Designing a minibinder against a DUF4214 domain-containing protein

The target is a DUF4214 domain-containing protein from Sphingomonadaceae.

Target sequence: MDLTILQTSDAFKYSRMLRATSRTAIEYARRHGFVYESFTGIKRGFRGAHAAFNRIMLLDEMIARGNRGWALYMDADAYVYDLDFDLHTYLADKQDRSAVMATIPGEMVPWHINSGVLLFNLGHPAGRSLIGEWKRRFMAIAEDSLRSLETVWDDENDQILLYKALNEDPVLRDAVLFEDAKLFNHHDARFIRQFLNSLDGNIDTRTETIEVAVNEVLHGQGMHAGSSAEQQMVADLYRIILGRDPDSGSRGYSDLIAAQGLTRGTPIVVSALLDSEEYRLKRR

Starting binder sequence: MTRVIKKVKIVFDILDEDDDDGEITQKTYELTGDELEGLDVDSLWDNPDDVEDNVVGLNIRIEYEDA

Predicted starting complex, target first:
């Protein structure tokens, strides 16, 4: 089965978050033979919040390139929790469906969906038509109106446009499978978890929480304790960046390098040390 | 079960702000074979300014193959 995992963010606010969650999506794609794709920037719009609409343009571009497989879209704050979830088997009996989407918990209308994790069957005509209608509605927003949309929670966001497309066309709606949020989108979901925006408005601390959750997923999937070589590398980074010897908290970093390899793991550890409160305090 | 990277495609969207039309042009890199050796996939998102000025979009695509 052909499937592409797709993520997107703006270039500044959410790019660190995307880097964190993409580690699980990239590993999941590797394990299951899927393609990973991401876009950082703004496809159409005037500010970072308009990156929320990128998913519409990216899905349409996949169709235009002749992609007729499945597309798994994930928000920048969504990560694969179960790297062994068998998406091949899950989708095997769903080829007659245009898409799979999660209904928001507690909603009585099934197409009141969370757009943070979406499966589209690009091989299904109704899947392509739904993306086309979604794009038509987005492109119908005049540039002056788009310029006035300041946040992703304004009245004309990507999720509301998709809801309207589904609500107004039973042919498009009836082809969609509306799934339980406990499979994906829920913070407690079995397959893909979206780290819900809590009362913490600080994107740096939210991103650090996501990084910890991602590391736990990757460590729990057969990562090894760091060798003496990895431990020495981390010790050198502590001395260079923080000006001190490592403490017991450094073991997670040496384990991460052992699991990810030096090329992938070392920049992650360097970034974490440079972004630490201790480093910021030392720099005045 | 073991898969390795077969290809990485990187597309930069570049805005010429001196152009009256504000056109976006694209620069594409396809990394295969020996070009993948030592590649830091996580750093792909960090390098637009190191490669091109005026980058306004970065598309990354990763394909895998059986080892």
């Amino acid at each position: 089965m052909d499937l592409t995992i797709l993520q997107t963010s703006d270039a500044f606010k959410y790019s660190r978050m995307l880097r964190a969650t993409s580690r699980t999506a990239i590993e999941y794609a590797r394990r299951h033979g899927f393609v990973y794709e991401s876009f950082t920037g703004i496809k159409r719009g005037f500010r970072g919040a308009h990156a929320a609409f990128n998913r519409i343009m990216l899905l349409d571009e996949m169709i235009a390139r002749g992609n007729r497989g499945w597309a798994l879209y994930m928000d920048a704050d969504a990560y694969v929790y179960d790297l062994d979830f068998d998406l091949h088997t899950y989708l095997a009996d769903k080829q007659d469906r245009s898409a799979v989407m999660a209904t928001i918990p507690g909603e009585m209308v099934p197409w009141h969906i969370n757009s943070g994790v979406l499966l589209f069957n690009l091989g299904h005509p109704a899947g392509r038509s739904l993306i086309g209608e979604w794009k038509r509605r987005f492109m119908a927003i005049a540039e002056d109106s788009l310029r006035s949309l300041e946040t992703v929670w304004d009245d004309e966001n990507d999720q509301i446009l998709l809801y309207k497309a589904l609500n107004e066309d039973p042919v498009l709606r009836d082809a969609v499978l509306f799934e339980d949020a406990k499979l994906f989108n829920h913070h407690d979901a079995r397959f893909i978890r979206q780290f819900l925006n809590s009362l913490d408005g600080n994107i740096d601390t939210r991103t650090e929480t996501i990084e910890v959750a991602v590391n736990e997923v990757l460590h729990g999937q057969g990562m090894h304790a760091g060798s003496s070589a990895e431990q020495q590398m981390v010790a050198d980074l502590y001395r260079i960046i923080l000006g001190r010897d490592p403490d017991s908290g450094s073991r997670g970093y040496s384990d991460l390098i052992a699991a990810q390899g030096l090329t992938r793991g070392t920049p992650i550890v360097v970034s974490a040390l440079l972004d630490s409160e201790e480093y910021r305090l030392k720099r005045r | 079960m073991t898969r390795v990277i077969k290809k990485v495609k990187i597309v930069f969207d570049i805005l010429d702000e001196d152009d009256d039309d504000g056109e976006i042009t694209q620069k594409t890199y396809e990394l295969t074979g020996d070009e993948l050796e030592g590649l830091d996939v996580d750093s792909l998102w960090d390098n637009p300014d190191d490669v091109e000025d005026n980058v306004v979009g970065l598309n990354i695509r990763i394909e895998y193959e059986d080892a």

All structures and binding effects described here come from computation, and none has been measured.

How does the R61W mutant stack up against the baseline, meaning the best design so far?

Prediction: Roughly level. On the binder's third strand, Arg61 touches target Val35 and forms a salt bridge with Glu37, but also lies near the like-charged Arg65. Trp61 rests against Glu37 and hydrogen-bonds to it, while binder Asn59 trades its own Glu37 bond for contact with target Phe39. Losing the salt bridge and relieving the repulsion may cancel out. The starting design remains the baseline.

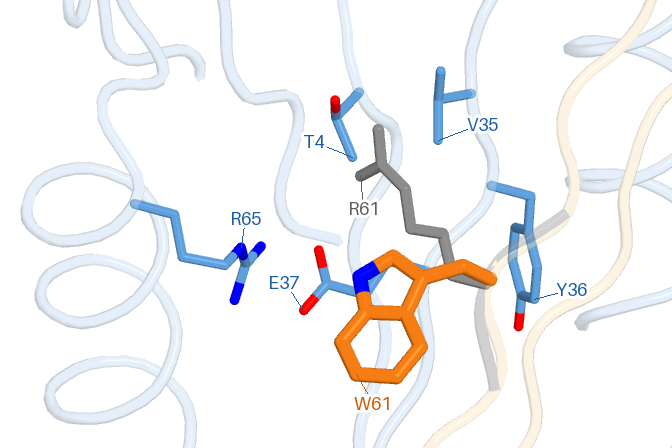
R61W near target Val35, Glu37 and Arg65, with the old side chain gray, the new one orange and target residues blue. Each close-up shows one of several predicted models, with close polar atoms joined by dashes; the description keeps to bonds found in a majority of the models.

Does I62W hurt or help binding?

Prediction: It hurts badly. Binder Ile62, also on the third strand, nestles against target Ile26 and Tyr36 and pairs its backbone with that of Tyr36. With tryptophan here, the binder has no reliable placement on the target. The bulky ring system probably cannot fit a space that suits isoleucine.

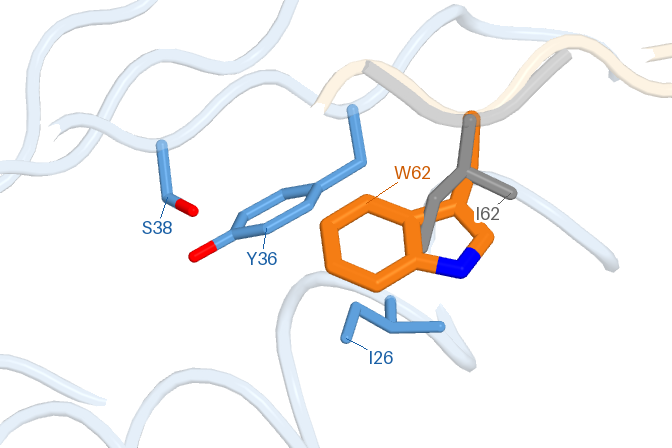
I62W with target Ile26, Tyr36 and Ser38.

Does the W45F mutant lose affinity for the target?

Prediction: No, affinity is preserved. Trp45, in the binder's first helix, lies against target Arg19 and Ser22. Phe45 keeps those contacts and reaches Ile26 and Tyr36 as the binder shifts position. A smaller aromatic ring seems to serve equally well, so the baseline keeps tryptophan.

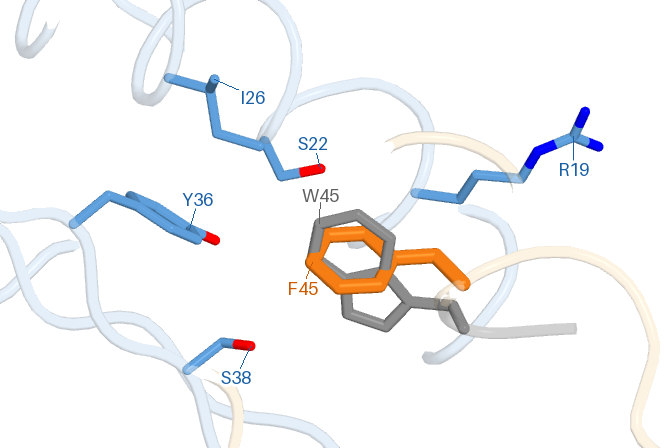
W45F with target Arg19, Ser22, Ile26 and Tyr36, the old binder laid onto the new pose.

Is the T2W mutant an improvement on the baseline?

Prediction: No, it is roughly equal. Thr2, in a loop at the binder's N-terminus, only grazes target Arg30. The pose moves with Trp2, but the new side chain finds no lasting contact, so its extra surface apparently goes unused.

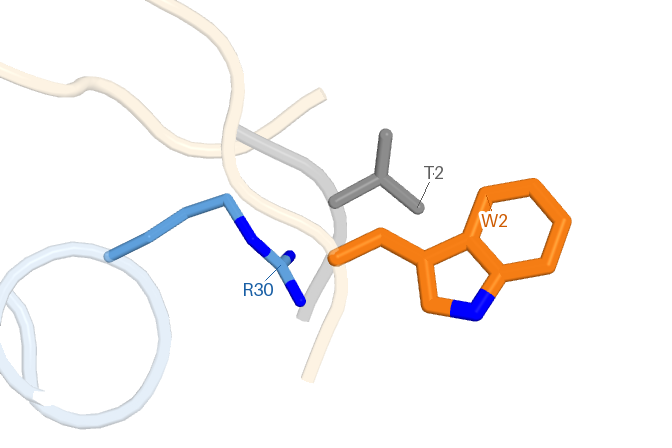
T2W with target Arg30.

In which direction does Y64L push binding?

Prediction: Steeply downward. Tyr64, on the binder's third strand, rests against target Ala29 and Arg30 and hydrogen-bonds to the backbone of Ile26. Leucine has neither the ring nor the hydroxyl, and the mutant settles into no trustworthy pose. This substitution alone cannot show which of those losses matters.

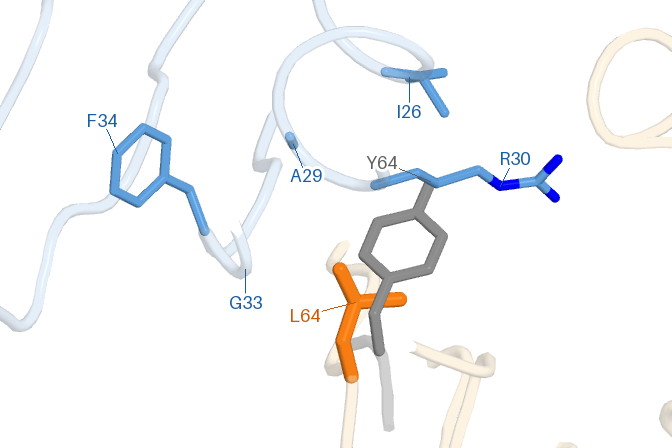
Y64L with target Ile26, Ala29 and Arg30.

Does L58I give the target a stronger partner?

Prediction: No, an equivalent one. Leu58, on the binder's third strand, meets the target through a backbone hydrogen bond with Thr40, and Ile58 does the same. Exchanging similar nonpolar side chains plausibly matters little where the main chain makes the contact.

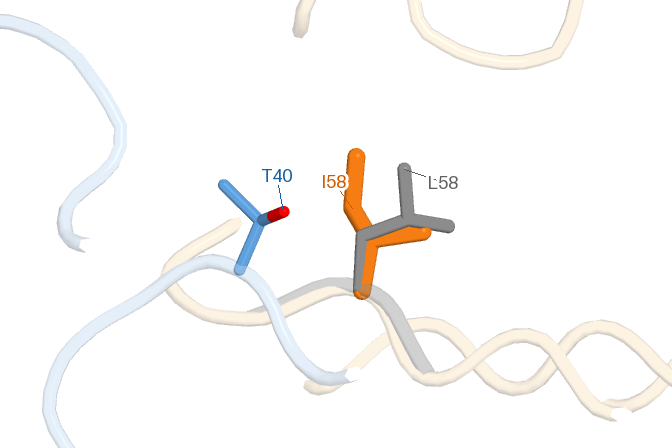
L58I with target Thr40.

How does the R3L mutant compare with the baseline?

Prediction: About level. Arg3, on the binder's first strand, lies along target Arg30, His32 and Gly33 and hydrogen-bonds to the backbone of Arg31. Leu3 engages only Arg30, touching it and forming a hydrogen bond through its own backbone. Arginine's longer reach appears to be dispensable.

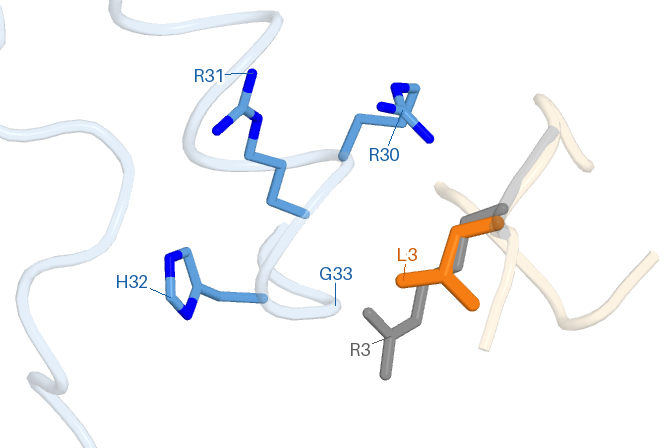
R3L with target Arg30, Arg31, His32 and Gly33.

Does I62D help binding or hurt it?

Prediction: It hurts severely. Aspartate puts a charge where binder Ile62 makes nonpolar contact with target Ile26 and Tyr36, and no dependable binding pose emerges. Burying a carboxylate there is likely to be costly. Together with I62W, this suggests that the site selects for both moderate size and hydrophobic character.

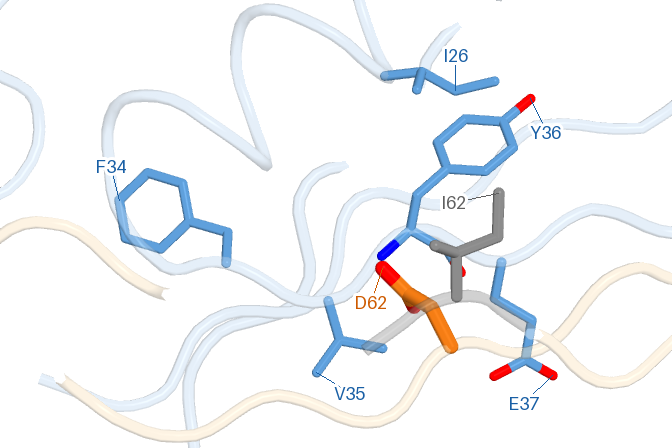
I62D with target Ile26 and Tyr36, the mutant laid onto the earlier design's pose.

Does the D42V mutant give up any affinity?

Prediction: No, affinity holds steady. Asp42, in the binder's first helix, only brushes target Arg19 and Arg23. Val42 sits just as loosely by Arg19 and Ile26, while the pose shifts and binder Arg61 settles against target Glu37. Neither side chain seems engaged enough here to make a difference.

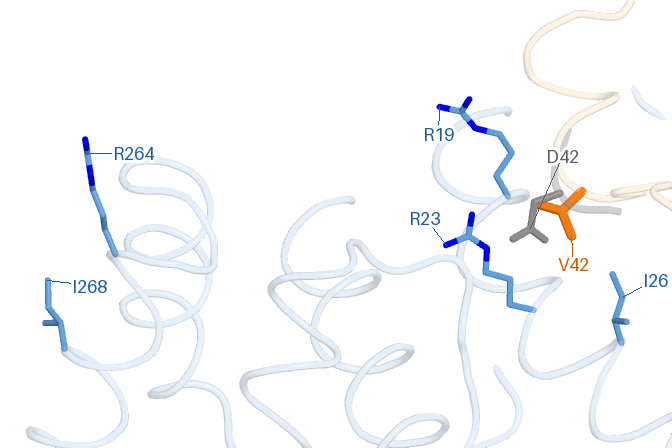
D42V with target Arg19, Arg23 and Ile26.

Does the I60Y mutant improve on the baseline?

Prediction: No, it is a step backward. Ile60, on the binder's third strand, pairs its backbone with target Ser38. Tyr60 keeps that bond and presses against Tyr36 and Ser38, and binder Arg61 also comes to rest against target Glu37. These added contacts do not explain the decline, though a large ring may crowd the paired strands.

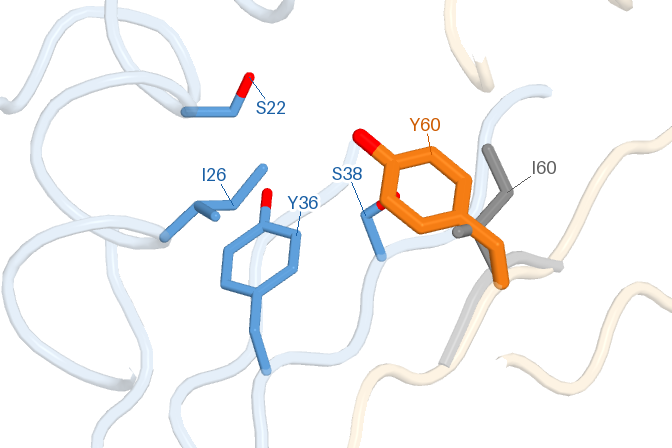
I60Y with target Ser22, Ile26, Tyr36 and Ser38.

Which way does Y64F move binding?

Prediction: Upward. Removing the hydroxyl from binder Tyr64 gives up the hydrogen bond to the backbone of target Ile26, but the ring stays against Ala29 and Arg30. Set beside Y64L, this points to the flat aromatic ring as the important feature. The hydroxyl may cost more to strip of water than its bond repays. Y64F becomes the baseline.

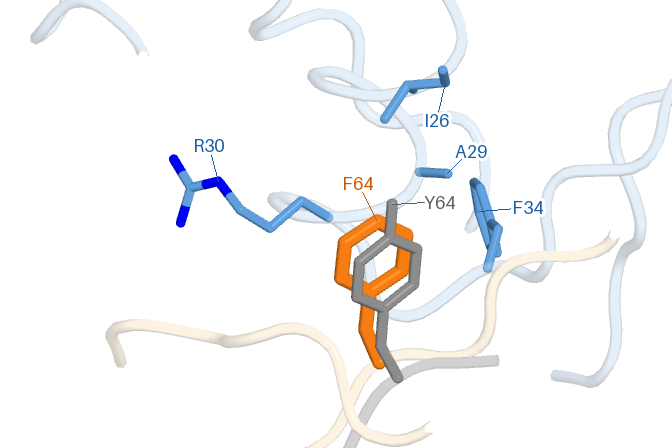
Y64F with target Ile26, Ala29, Arg30 and Phe34.

Does adding L58R give the target a stronger partner than this baseline?

Prediction: Yes, a stronger one. Binder Arg58 keeps the backbone bond with target Thr40 and makes no new contact of its own. Elsewhere, binder Asp42 gains a salt bridge with target Arg19. The benefit may be indirect, perhaps from changing the charge of an acidic binder in a way isoleucine cannot, but the local contacts do not account for it. Y64F+L58R is now the baseline.

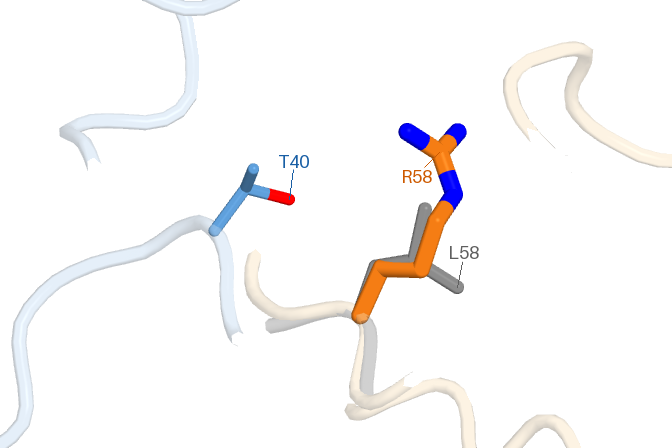
L58R with target Thr40.

How does the W45K mutant stack up against the baseline?

Prediction: Behind it. In this baseline, binder Trp45 covers target Leu18, Arg19 and Ser22. Lys45 touches only Arg19, and nearby binder Asp42 loses both its salt bridge and its backbone hydrogen bond to that arginine. Since phenylalanine is tolerated, the likely trouble is replacing a broad aromatic face with a thin, positive side chain beside a positive target residue.

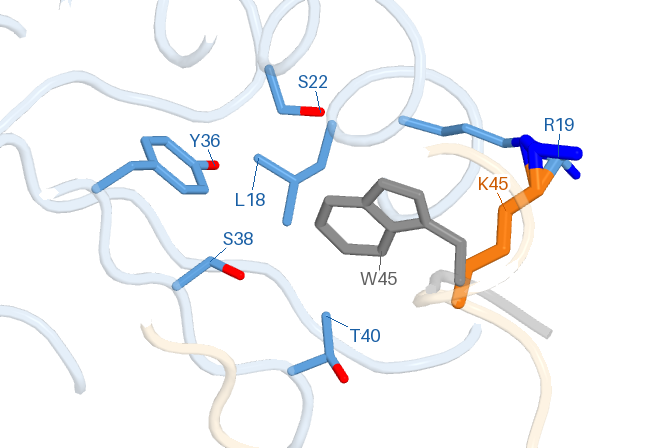
W45K with target Leu18, Arg19 and Ser22.

Does N59H hurt or help binding?

Prediction: Neither. Asn59, on the binder's third strand, hydrogen-bonds to target Glu37 and to the backbone of Ser38. His59 keeps only the Glu37 bond, while binder Arg61 gains closer contact with Glu37. Histidine can also donate a hydrogen bond, which may make it an adequate stand-in.

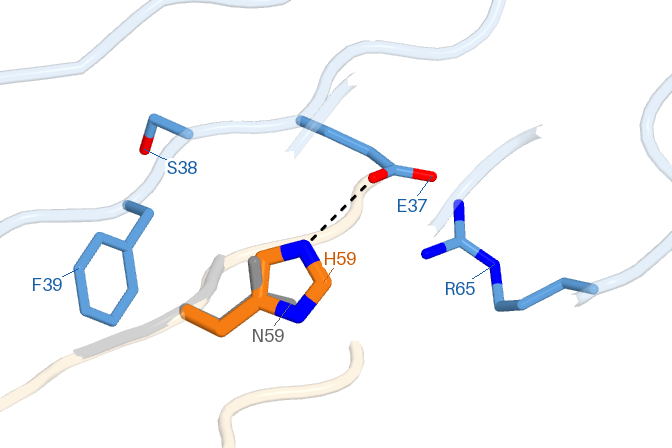
N59H with target Glu37, Ser38 and Phe39.

Does the D42E mutant lose affinity?

Prediction: No, affinity is retained. Binder Asp42 holds target Arg19 through a salt bridge and a backbone hydrogen bond. The longer Glu42 keeps both and extends to Arg23, touching it and pairing with its charge. That brings no clear gain, perhaps because water competes well for surface charges, and the baseline keeps aspartate.

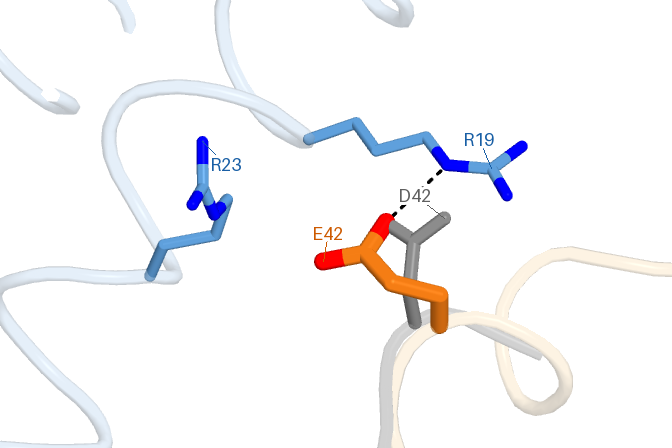
D42E with target Arg19 and Arg23.

Is the R3F mutant an improvement on the baseline?

Prediction: No, the two are about equal. Binder Arg3 touches target Arg30, His32 and Gly33 and has hydrogen bonds with Arg30 and Arg31. Phe3 drops the bonds but spreads across the same stretch, from Arg30 to Gly33. As with R3L, this position seems to accept quite different chemistry.

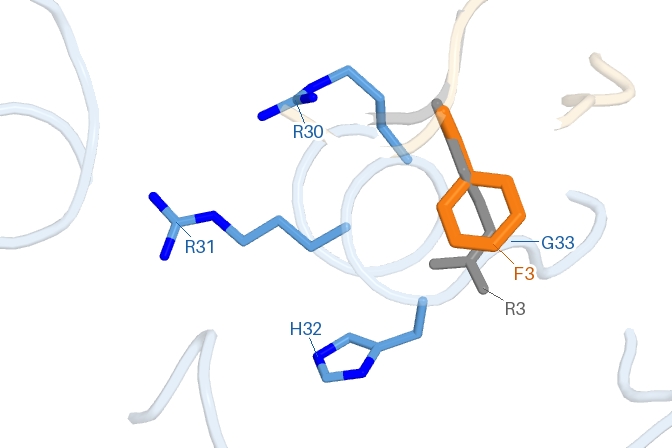
R3F with target Arg30, Arg31, His32 and Gly33, the old binder laid onto the new pose.

The best design overall is Y64F+L58R. It is predicted to bind far better than the starting design, and its interface is modelled with confidence.

Final binder sequence: MTRVIKKVKIVFDILDEDDDDGEITQKTYELTGDELEGLDVDSLWDNPDDVEDNVVGRNIRIEFEDA

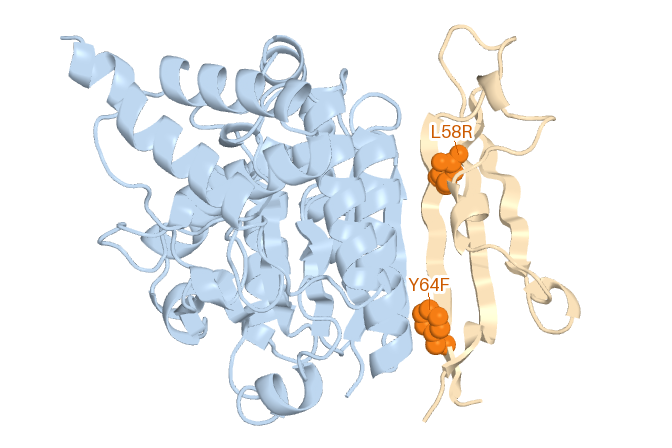
The whole final complex, with the target pale blue, the binder pale orange and the side chains that differ from the start as orange spheres.

What does this target want from a binder?

The predictions favor a strand that pairs with the target's own, with binder positions 58, 60 and 62 making backbone bonds to target Thr40, Ser38 and Tyr36. The most sensitive side chains are Ile62, a medium-sized hydrophobe against target Ile26 and Tyr36, and an aromatic ring at 64, preferably phenylalanine, against target Ala29 and Arg30. On the binder's helix, they favor an aromatic residue at 45 by target Arg19 and Ser22, and either acid at 42 can pair with Arg19. Arginine is preferred at 58, for reasons that remain unclear.

Binder positions 2, 3, 59 and 61 tolerate the substitutions tried without gaining from them. The predictions argue against tryptophan or aspartate at 62, leucine at 64, tyrosine in place of Ile60 and lysine at 45. They also suggest that extra contacts alone do not make a better design.